The target was a DUF427 domain-containing protein from Myxococcia.

Target sequence: MAWEAFPEHRIEIDAQPIGLRVLHDGRILAETTRGLLLREGHYPPVVYIPREDVRMTRLARSDHSTHCPFKGDASYYDVRDDPEATRIAWSYETPFDQMSAIRNHLAFYTDRLTTEALRVESAGAGRGAESQRG

Starting minibinder sequence: MEKEFIAIILRLNGKIYVFATDDEKLAKRILEYFRELAEENGAKDSKIRIRRIPADRVHDGDFPPFEEELQ

Predicted starting complex, target first:
Amino acid sequence: MAWEAFPEHRIEIDAQPIGLRVLHDGRILAETTRGLLLREGHYPPVVYIPREDVRMTRLARSDHSTHCPFKGDASYYDVRDDPEATRIAWSYETPFDQMSAIRNHLAFYTDRLTTEALRVESAGAGRGAESQRG
Amino acid sequence: MEKEFIAIILRLNGKIYVFATDDEKLAKRILEYFRELAEENGAKDSKIRIRRIPADRVHDGDFPPFEEELQ
């Protein structure tokens, strides 16, 4: 497998959870205080959101899929009933064992969406956003 | 600053394998890995593409598929 052949390719997940809200057209697609920040090589970091924190009824599964030699098969999602918002999220639903932490998490392409940071505190997790991306 | 990544994309028997890196040595090794995978599976319908993409379009190696190649 690629993990054995390419040990120099590093993939790490930060220990601290990420608070994040994802919106499309003013509607919440996801809201979490348990996001996983994944760092891989020199890639921009990616937040993986637990599926239970995603508004799955607002998404439709695409017939598109890909395979990453380090993570496994990725499924893709569109915004339901919006033909201009296709393939805006992906998920590794059955990742390789090395990536089991992101099983059943979704990541979003943020360039056509709005994101807002949420504070992650003990009792106050999930409170309103302090910033947002345009 | 404007770093480009090398994306290696293999279509093999209807499945799309993807990987991107800014490390040219790693890219060459992944390319050989995909070539061996295609050969070992005896696939007559396999195709490898190498594309340069900007760093802000690399999402965990899960960038968009072969849309430009289909037509």

Binding was judged from the interfaces of predicted structures, so structures and outcomes alike were computed, not measured.

## Variant 1: L26M

L26M replaced a leucine in the binder's first helix that lay against target Phe6 and Glu8. Benchmarked against the starting design, the variant ranked about equally for predicted binding and was not kept. Methionine retained Phe6 and exchanged Glu8 for target His9, suggesting that either hydrophobic side chain could cover this patch.

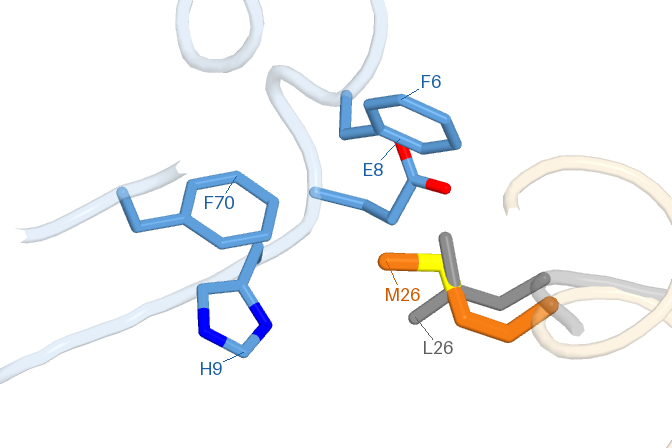
L26M near target Phe6, Glu8, His9 and Phe70, with the old side chain gray, the new one orange and target residues blue. Throughout, dashed lines are the polar contacts of just the one model drawn; the text follows the consensus of the predictions, so the two can differ.

## Variant 2: L26M, H59K, D60G

L26M was combined with two loop swaps, H59K and D60G. Binder His59 had touched target Trp90 and Tyr109, while Asp60 hydrogen-bonded to target Tyr48 and formed a salt bridge with Lys71, close to the like-charged Glu40. With these swaps, the binder was predicted to bind much like the starting design, which was retained. Lys59 kept the histidine's partners, and Gly60 held only a backbone hydrogen bond to Lys71. Binder Asp62 took over both the salt bridge and the proximity to Glu40, possibly leaving the charge balance little changed.

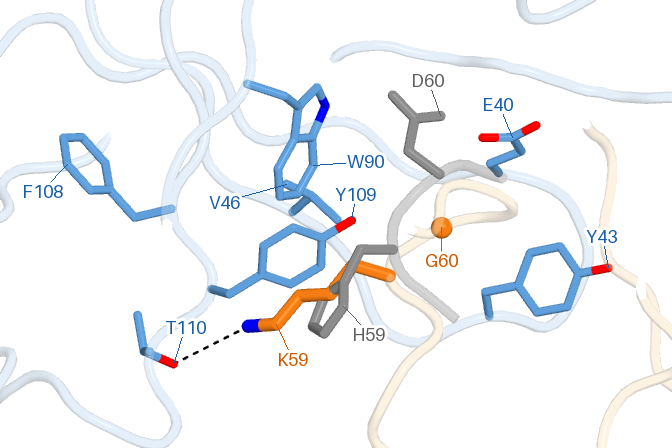
D60G and H59K, with target residues including Glu40, Trp90 and Tyr109.

## Variant 3: A20L, R29N, R57K

A20L altered a second-strand residue whose backbone bonded to target Tyr43, and R57K a loop residue that grazed target Asp111. R29N replaced a first-helix arginine that touched target Phe6, hydrogen-bonded to the Ala5 backbone and paired with Glu8. Swapping in all three left a weaker predicted binder, and they were dropped. Leu20 kept its backbone bond, but Asn29 reached only Phe6. Losing the arginine's polar contacts was a plausible cause, though it was not isolated.

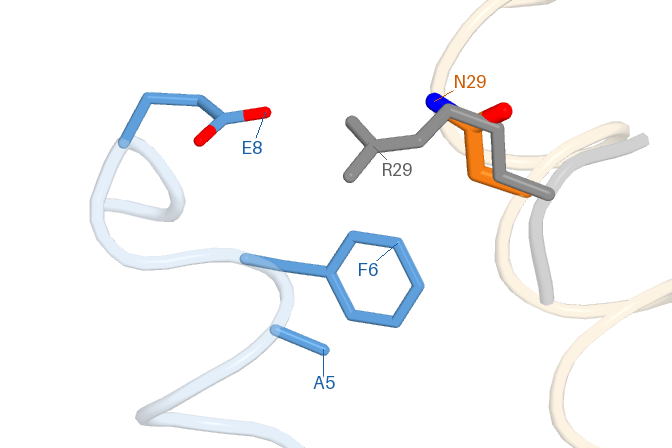
R29N beside target Ala5, Phe6 and Glu8.

## Variant 4: D62P

D62P replaced a loop aspartate that touched target Trp90 and hydrogen-bonded to Tyr76 and Tyr92. Introducing it kept predicted affinity about level, so the starting design stood. Proline nestled among target Thr66, Ala74, Tyr76 and Trp90, with a backbone bond to Tyr109. The added nonpolar contact may have offset the lost hydrogen bonds.

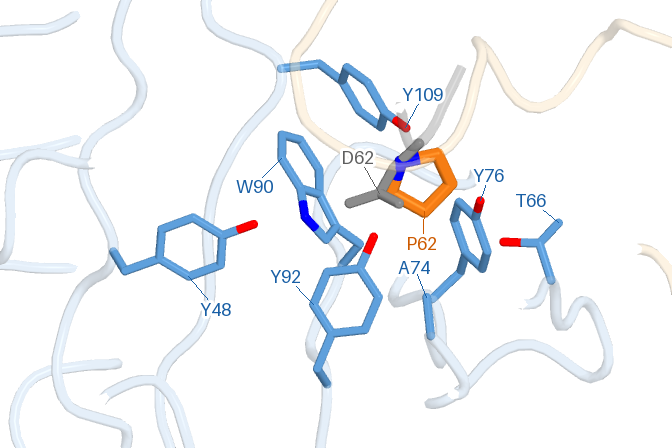
D62P among target residues including Thr66, Ala74, Tyr76 and Trp90.

## Variant 5: K3N, I30Y, R57Y

I30Y enlarged a first-helix residue resting on target Phe6, while K3N and R57Y changed loop residues that skimmed target His42 and Asp111, respectively. Against the best design so far, the variant ranked about equally for predicted binding and was set aside. Tyr30 additionally reached target Phe70, and neither new loop residue held a lasting contact. The patch apparently had room for a ring without needing one.

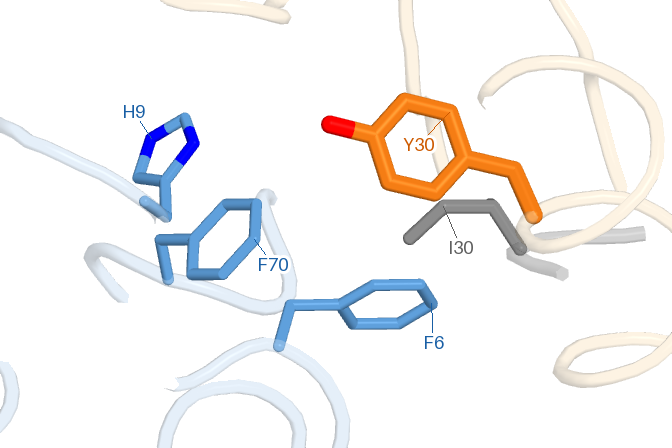
I30Y beside target Phe6, His9 and Phe70.

## Variant 6: H59N

H59N shortened the loop residue lying against target Trp90 and Tyr109. The binder ended up with much the same predicted binding, and the swap was not kept. Asn59 touched only Tyr109, suggesting that the histidine's contact with Trp90 contributed little.

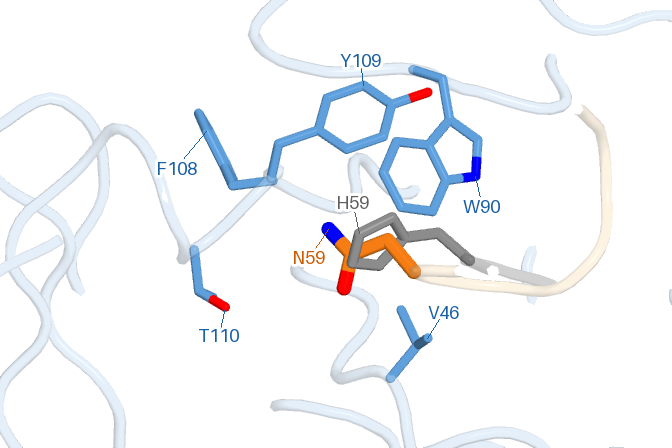
H59N near target residues including Trp90 and Tyr109.

## Variant 7: V18Q, D60G, D62P

V18Q changed a second-strand valine that touched target Thr66 and paired backbones with His67. Alongside it, D60G and D62P removed the loop aspartates that had engaged target Lys71 and Tyr92, respectively. Swapping in all three left a stronger predicted binder, which became the best design so far.

Gln18 kept the valine's contacts, and Gly60 only brushed the target. Pro62 settled against target Ala74, Tyr76 and Trp90, while the backbone of binder Phe63 gained a bond to Tyr76. Neither loop swap had helped in earlier variants, so removing both charges near target Glu40 may have let the loop sit better. A contribution from V18Q could not be excluded.

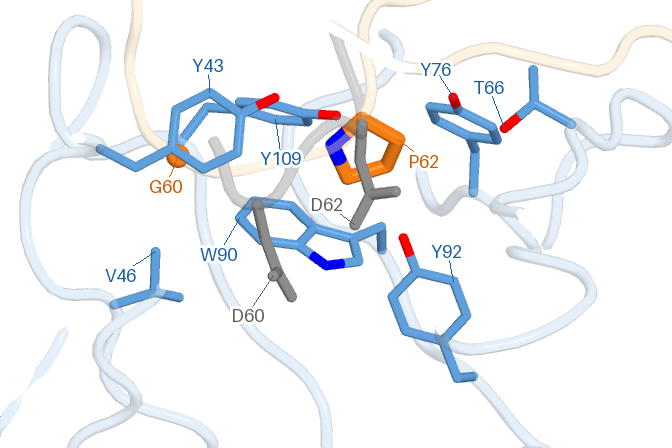
D60G and D62P, with target residues including Tyr43, Tyr76, Trp90 and Tyr109.

## Variant 8: V58I

V58I lengthened a loop valine that touched target Tyr43. Introducing it left predicted affinity essentially unchanged, and it was not adopted. Isoleucine also reached target Pro44, an addition apparently too small to matter.

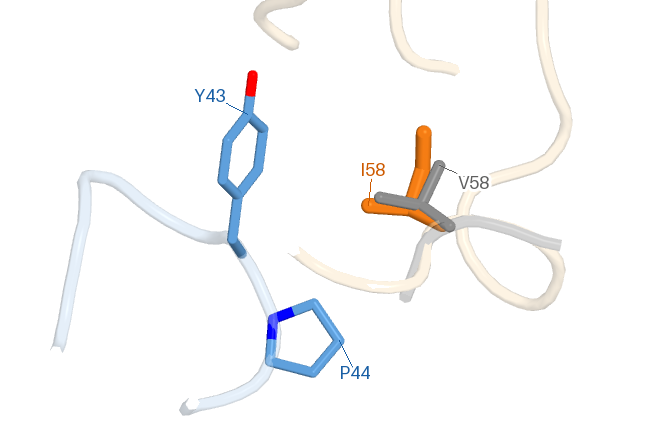
V58I beside target Tyr43 and Pro44.

## Variant 9: G60S

G60S added a side chain where the loop glycine passed lightly over target Tyr43, Pro44 and Val46. Benchmarked against the best design so far, the variant ranked lower for predicted binding and was discarded. Serine merely grazed target Val46 and Trp90, and binder Pro65 lost target His64. The remodelled loop may have relied on glycine's small size or backbone freedom.

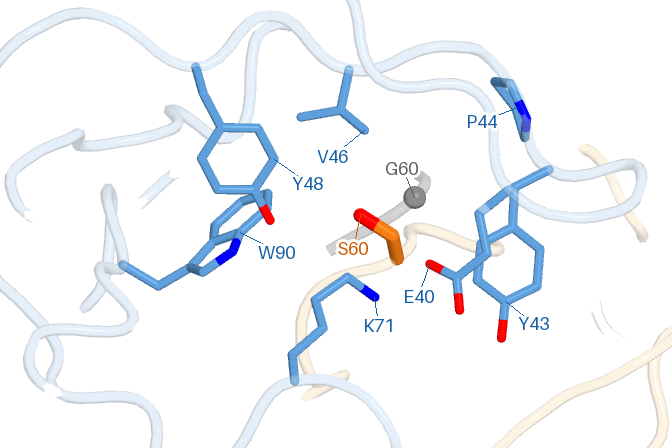
G60S among target residues including Tyr43, Pro44, Val46 and Trp90.

## Variant 10: P64E

P64E replaced a loop proline resting against target Arg87. The binder ended up predicted to bind much like the best design so far, so proline stayed. Glu64 formed no lasting contact, despite carrying the opposite charge to Arg87. Binder Phe63 and Pro65 lost target Tyr76 and His64, respectively, suggesting that those contacts were dispensable.

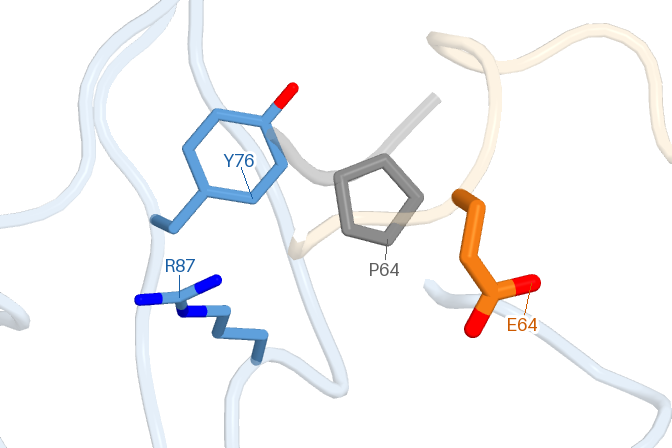
P64E near target Tyr76 and Arg87.

## Variant 11: Q18A

Q18A trimmed the strand residue that touched target Thr66 and paired with His67. Swapping it in left an about equally good predicted binder, and Gln18 was retained. Alanine lost Thr66 but preserved the backbone bond, implying that strand pairing mattered more here than the side chain. This also pointed to the loop swaps as the likelier source of the gain in variant 7.

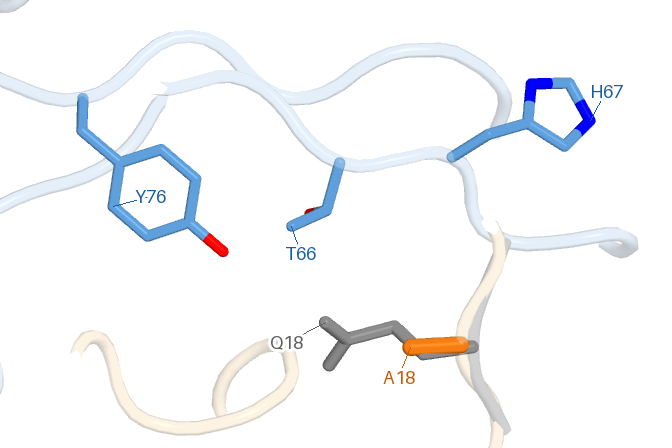
Q18A beside target Thr66, His67 and Tyr76.

## Variant 12: G61L

G61L replaced a loop glycine in slight contact with target Val46, Trp90 and Tyr109. Introducing it lowered predicted affinity, and it was rejected. Leucine met target Tyr43 and made a backbone bond to Trp90, but binder Phe5 lost target His42 and binder Tyr33 lost its bond to target Ala2. The added bulk may have shifted the binder at the expense of other contacts.

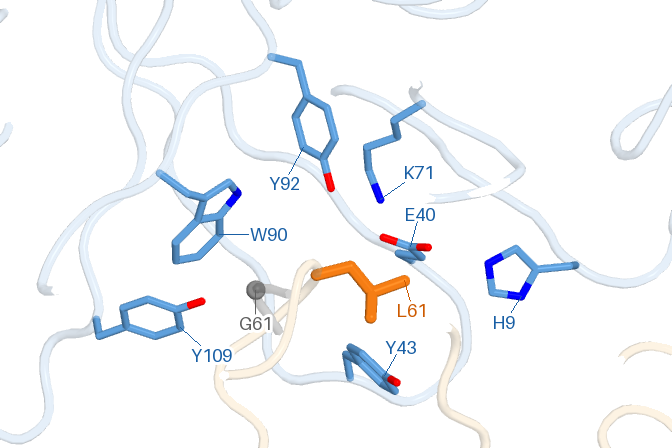
G61L among target residues including Tyr43, Trp90 and Tyr109.

## Variant 13: I16T, Y33M, P62K

I16T altered a strand residue lying along target Thr66 and His67, and Y33M a helix residue touching target Ala2 and Phe6. P62K replaced the loop proline seated against target Ala74, Tyr76 and Trp90. The variant ranked below the best design so far for predicted binding and was dropped. Thr16 kept its contacts, Met33 traded Ala2 for target Pro69, and Lys62 hydrogen-bonded to target Thr66, Tyr76 and Tyr92. A flexible, charged chain among aromatic rings may have cost more than those bonds returned, although the swaps were not separated.

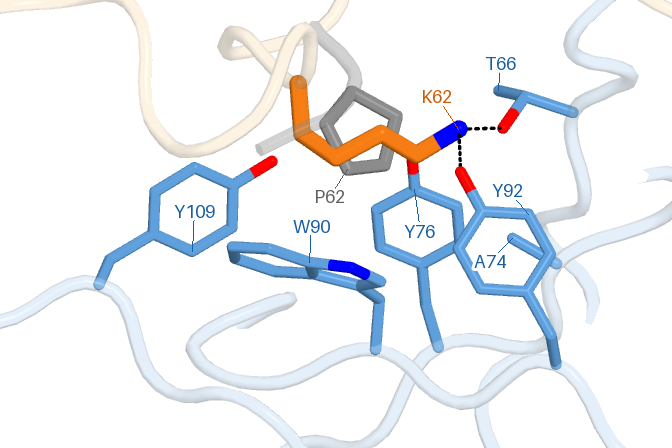
P62K among target residues including Thr66, Tyr76, Trp90 and Tyr92.

## Variant 14: Y33V

Y33V replaced the first-helix tyrosine that touched target Phe6 and hydrogen-bonded to the Ala2 backbone. The binder ended up with similar predicted binding, and the swap was not kept. Valine retained only Phe6, suggesting that a modest hydrophobic contact sufficed.

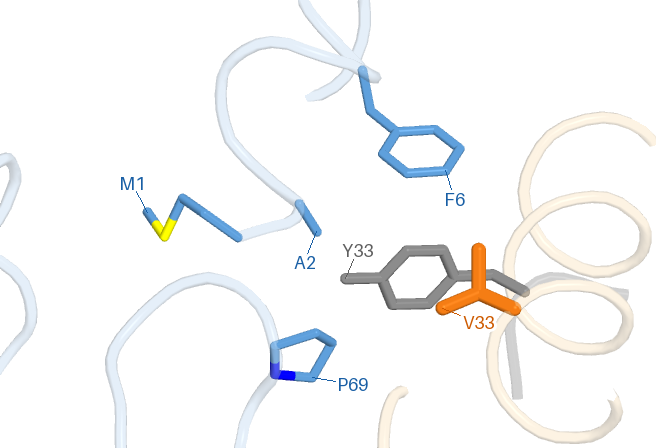
Y33V near target Met1, Ala2, Phe6 and Pro69.

## Variant 15: I30L, G60P, F63L

I30L changed a helix residue touching target Phe6 and Phe70. In the loop, G60P replaced the glycine skimming target Tyr43, Pro44 and Val46, and F63L a residue whose backbone bonded to target Tyr76. Swapping them in left a weaker predicted binder, so none was carried forward. Leu30 lost Phe70, Leu63 kept its bond, and Pro60 pressed more closely on the glycine's neighbors. As with serine, losing glycine's flexibility was a possible cause, though the other swaps could have contributed.

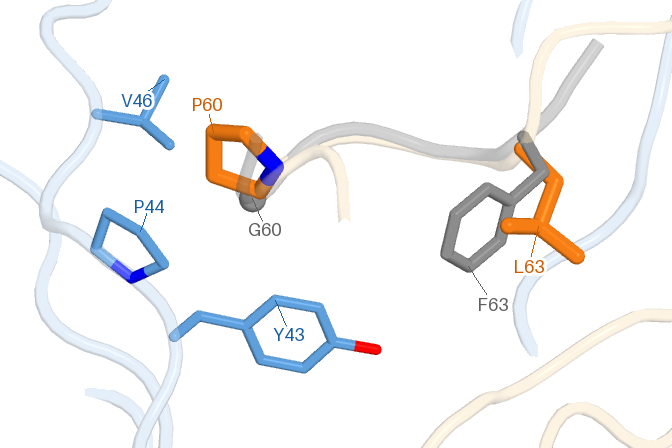
G60P and F63L, with target Tyr43, Pro44 and Val46.

## Variant 16: K15I

K15I replaced a second-strand lysine that lay against target His67 and formed a salt bridge with Asp73. Introducing it raised predicted affinity, making this the best design so far. Isoleucine lost the salt bridge and only grazed His67, so the contacts did not explain the gain. Its preference for strand conformations may have steadied the binder's pairing edge.

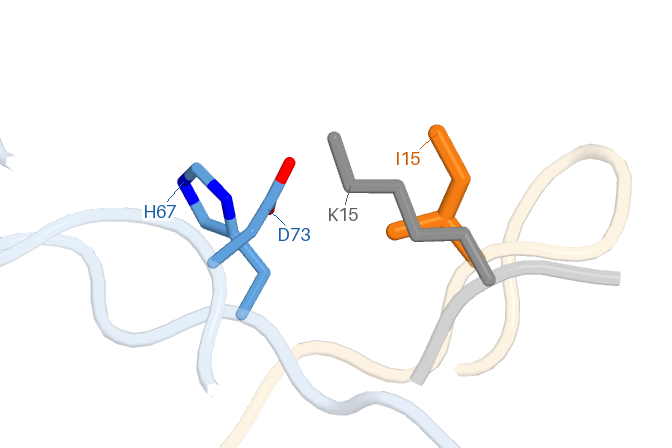
K15I beside target His67 and Asp73.

## Variant 17: K44P, R49K, H59Y

K44P, in a loop, and R49K, in the third strand, changed residues with no lasting target contact. H59Y replaced the loop histidine that now hydrogen-bonded to target Asp111. Benchmarked against the best design so far, the variant ranked far lower for predicted binding and was discarded. Tyr59 kept Asp111 and added target Tyr109, but binder Pro62 lost target Ala74, and binder Phe63 and Pro64 lost target Tyr76. The larger ring may have displaced the loop, or the new proline may have strained the fold.

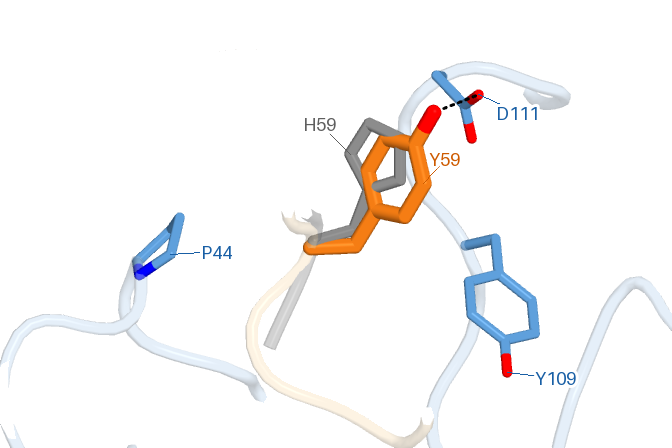
H59Y beside target Pro44, Tyr109 and Asp111.

## Final design and target preferences

The overall best design, variant 16, carried K15I, V18Q, D60G and D62P, and ranked far above the starting design for predicted binding.

Final sequence: MEKEFIAIILRLNGIIYQFATDDEKLAKRILEYFRELAEENGAKDSKIRIRRIPADRVHGGPFPPFEEELQ

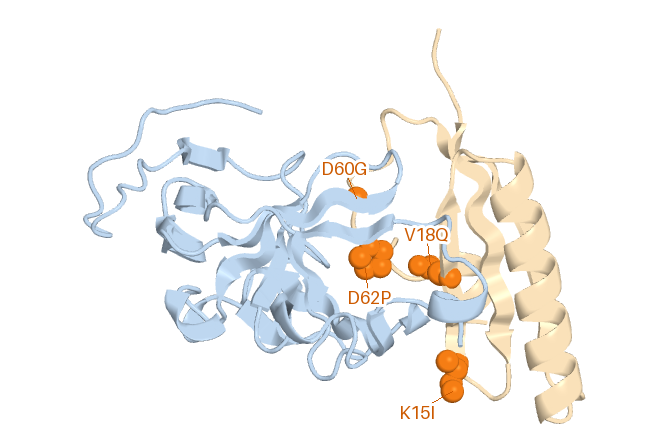
The final complex, with the target pale blue, the binder pale orange and side chains that differ from the start as orange spheres.

The predictions favored a binder strand pairing with target His67 through the backbones of positions 16 and 18, with isoleucine preferred over lysine at 15. Hydrophobic binder residues at 19, 26, 30, 33 and 34 covered the patch formed by target Phe6, Pro69 and Phe70, with some freedom of size at 26, 30 and 33. Binder Arg29, paired with target Glu8, appeared worth keeping. Binder Phe5, Ala20, Asp22 and Val58 held the region around target His42 and Tyr43.

In the binder loop, the predictions favored glycines at 60 and 61, followed by a proline at 62 against target Tyr76 and Trp90. They disfavored serine at 60 and leucine at 61. Proline at 60, lysine at 62 and tyrosine at 59 were also suspect, although each appeared only alongside other swaps. Overall, a compact, uncharged segment at 60 to 62 seemed to suit this target better than larger side chains making extra contacts.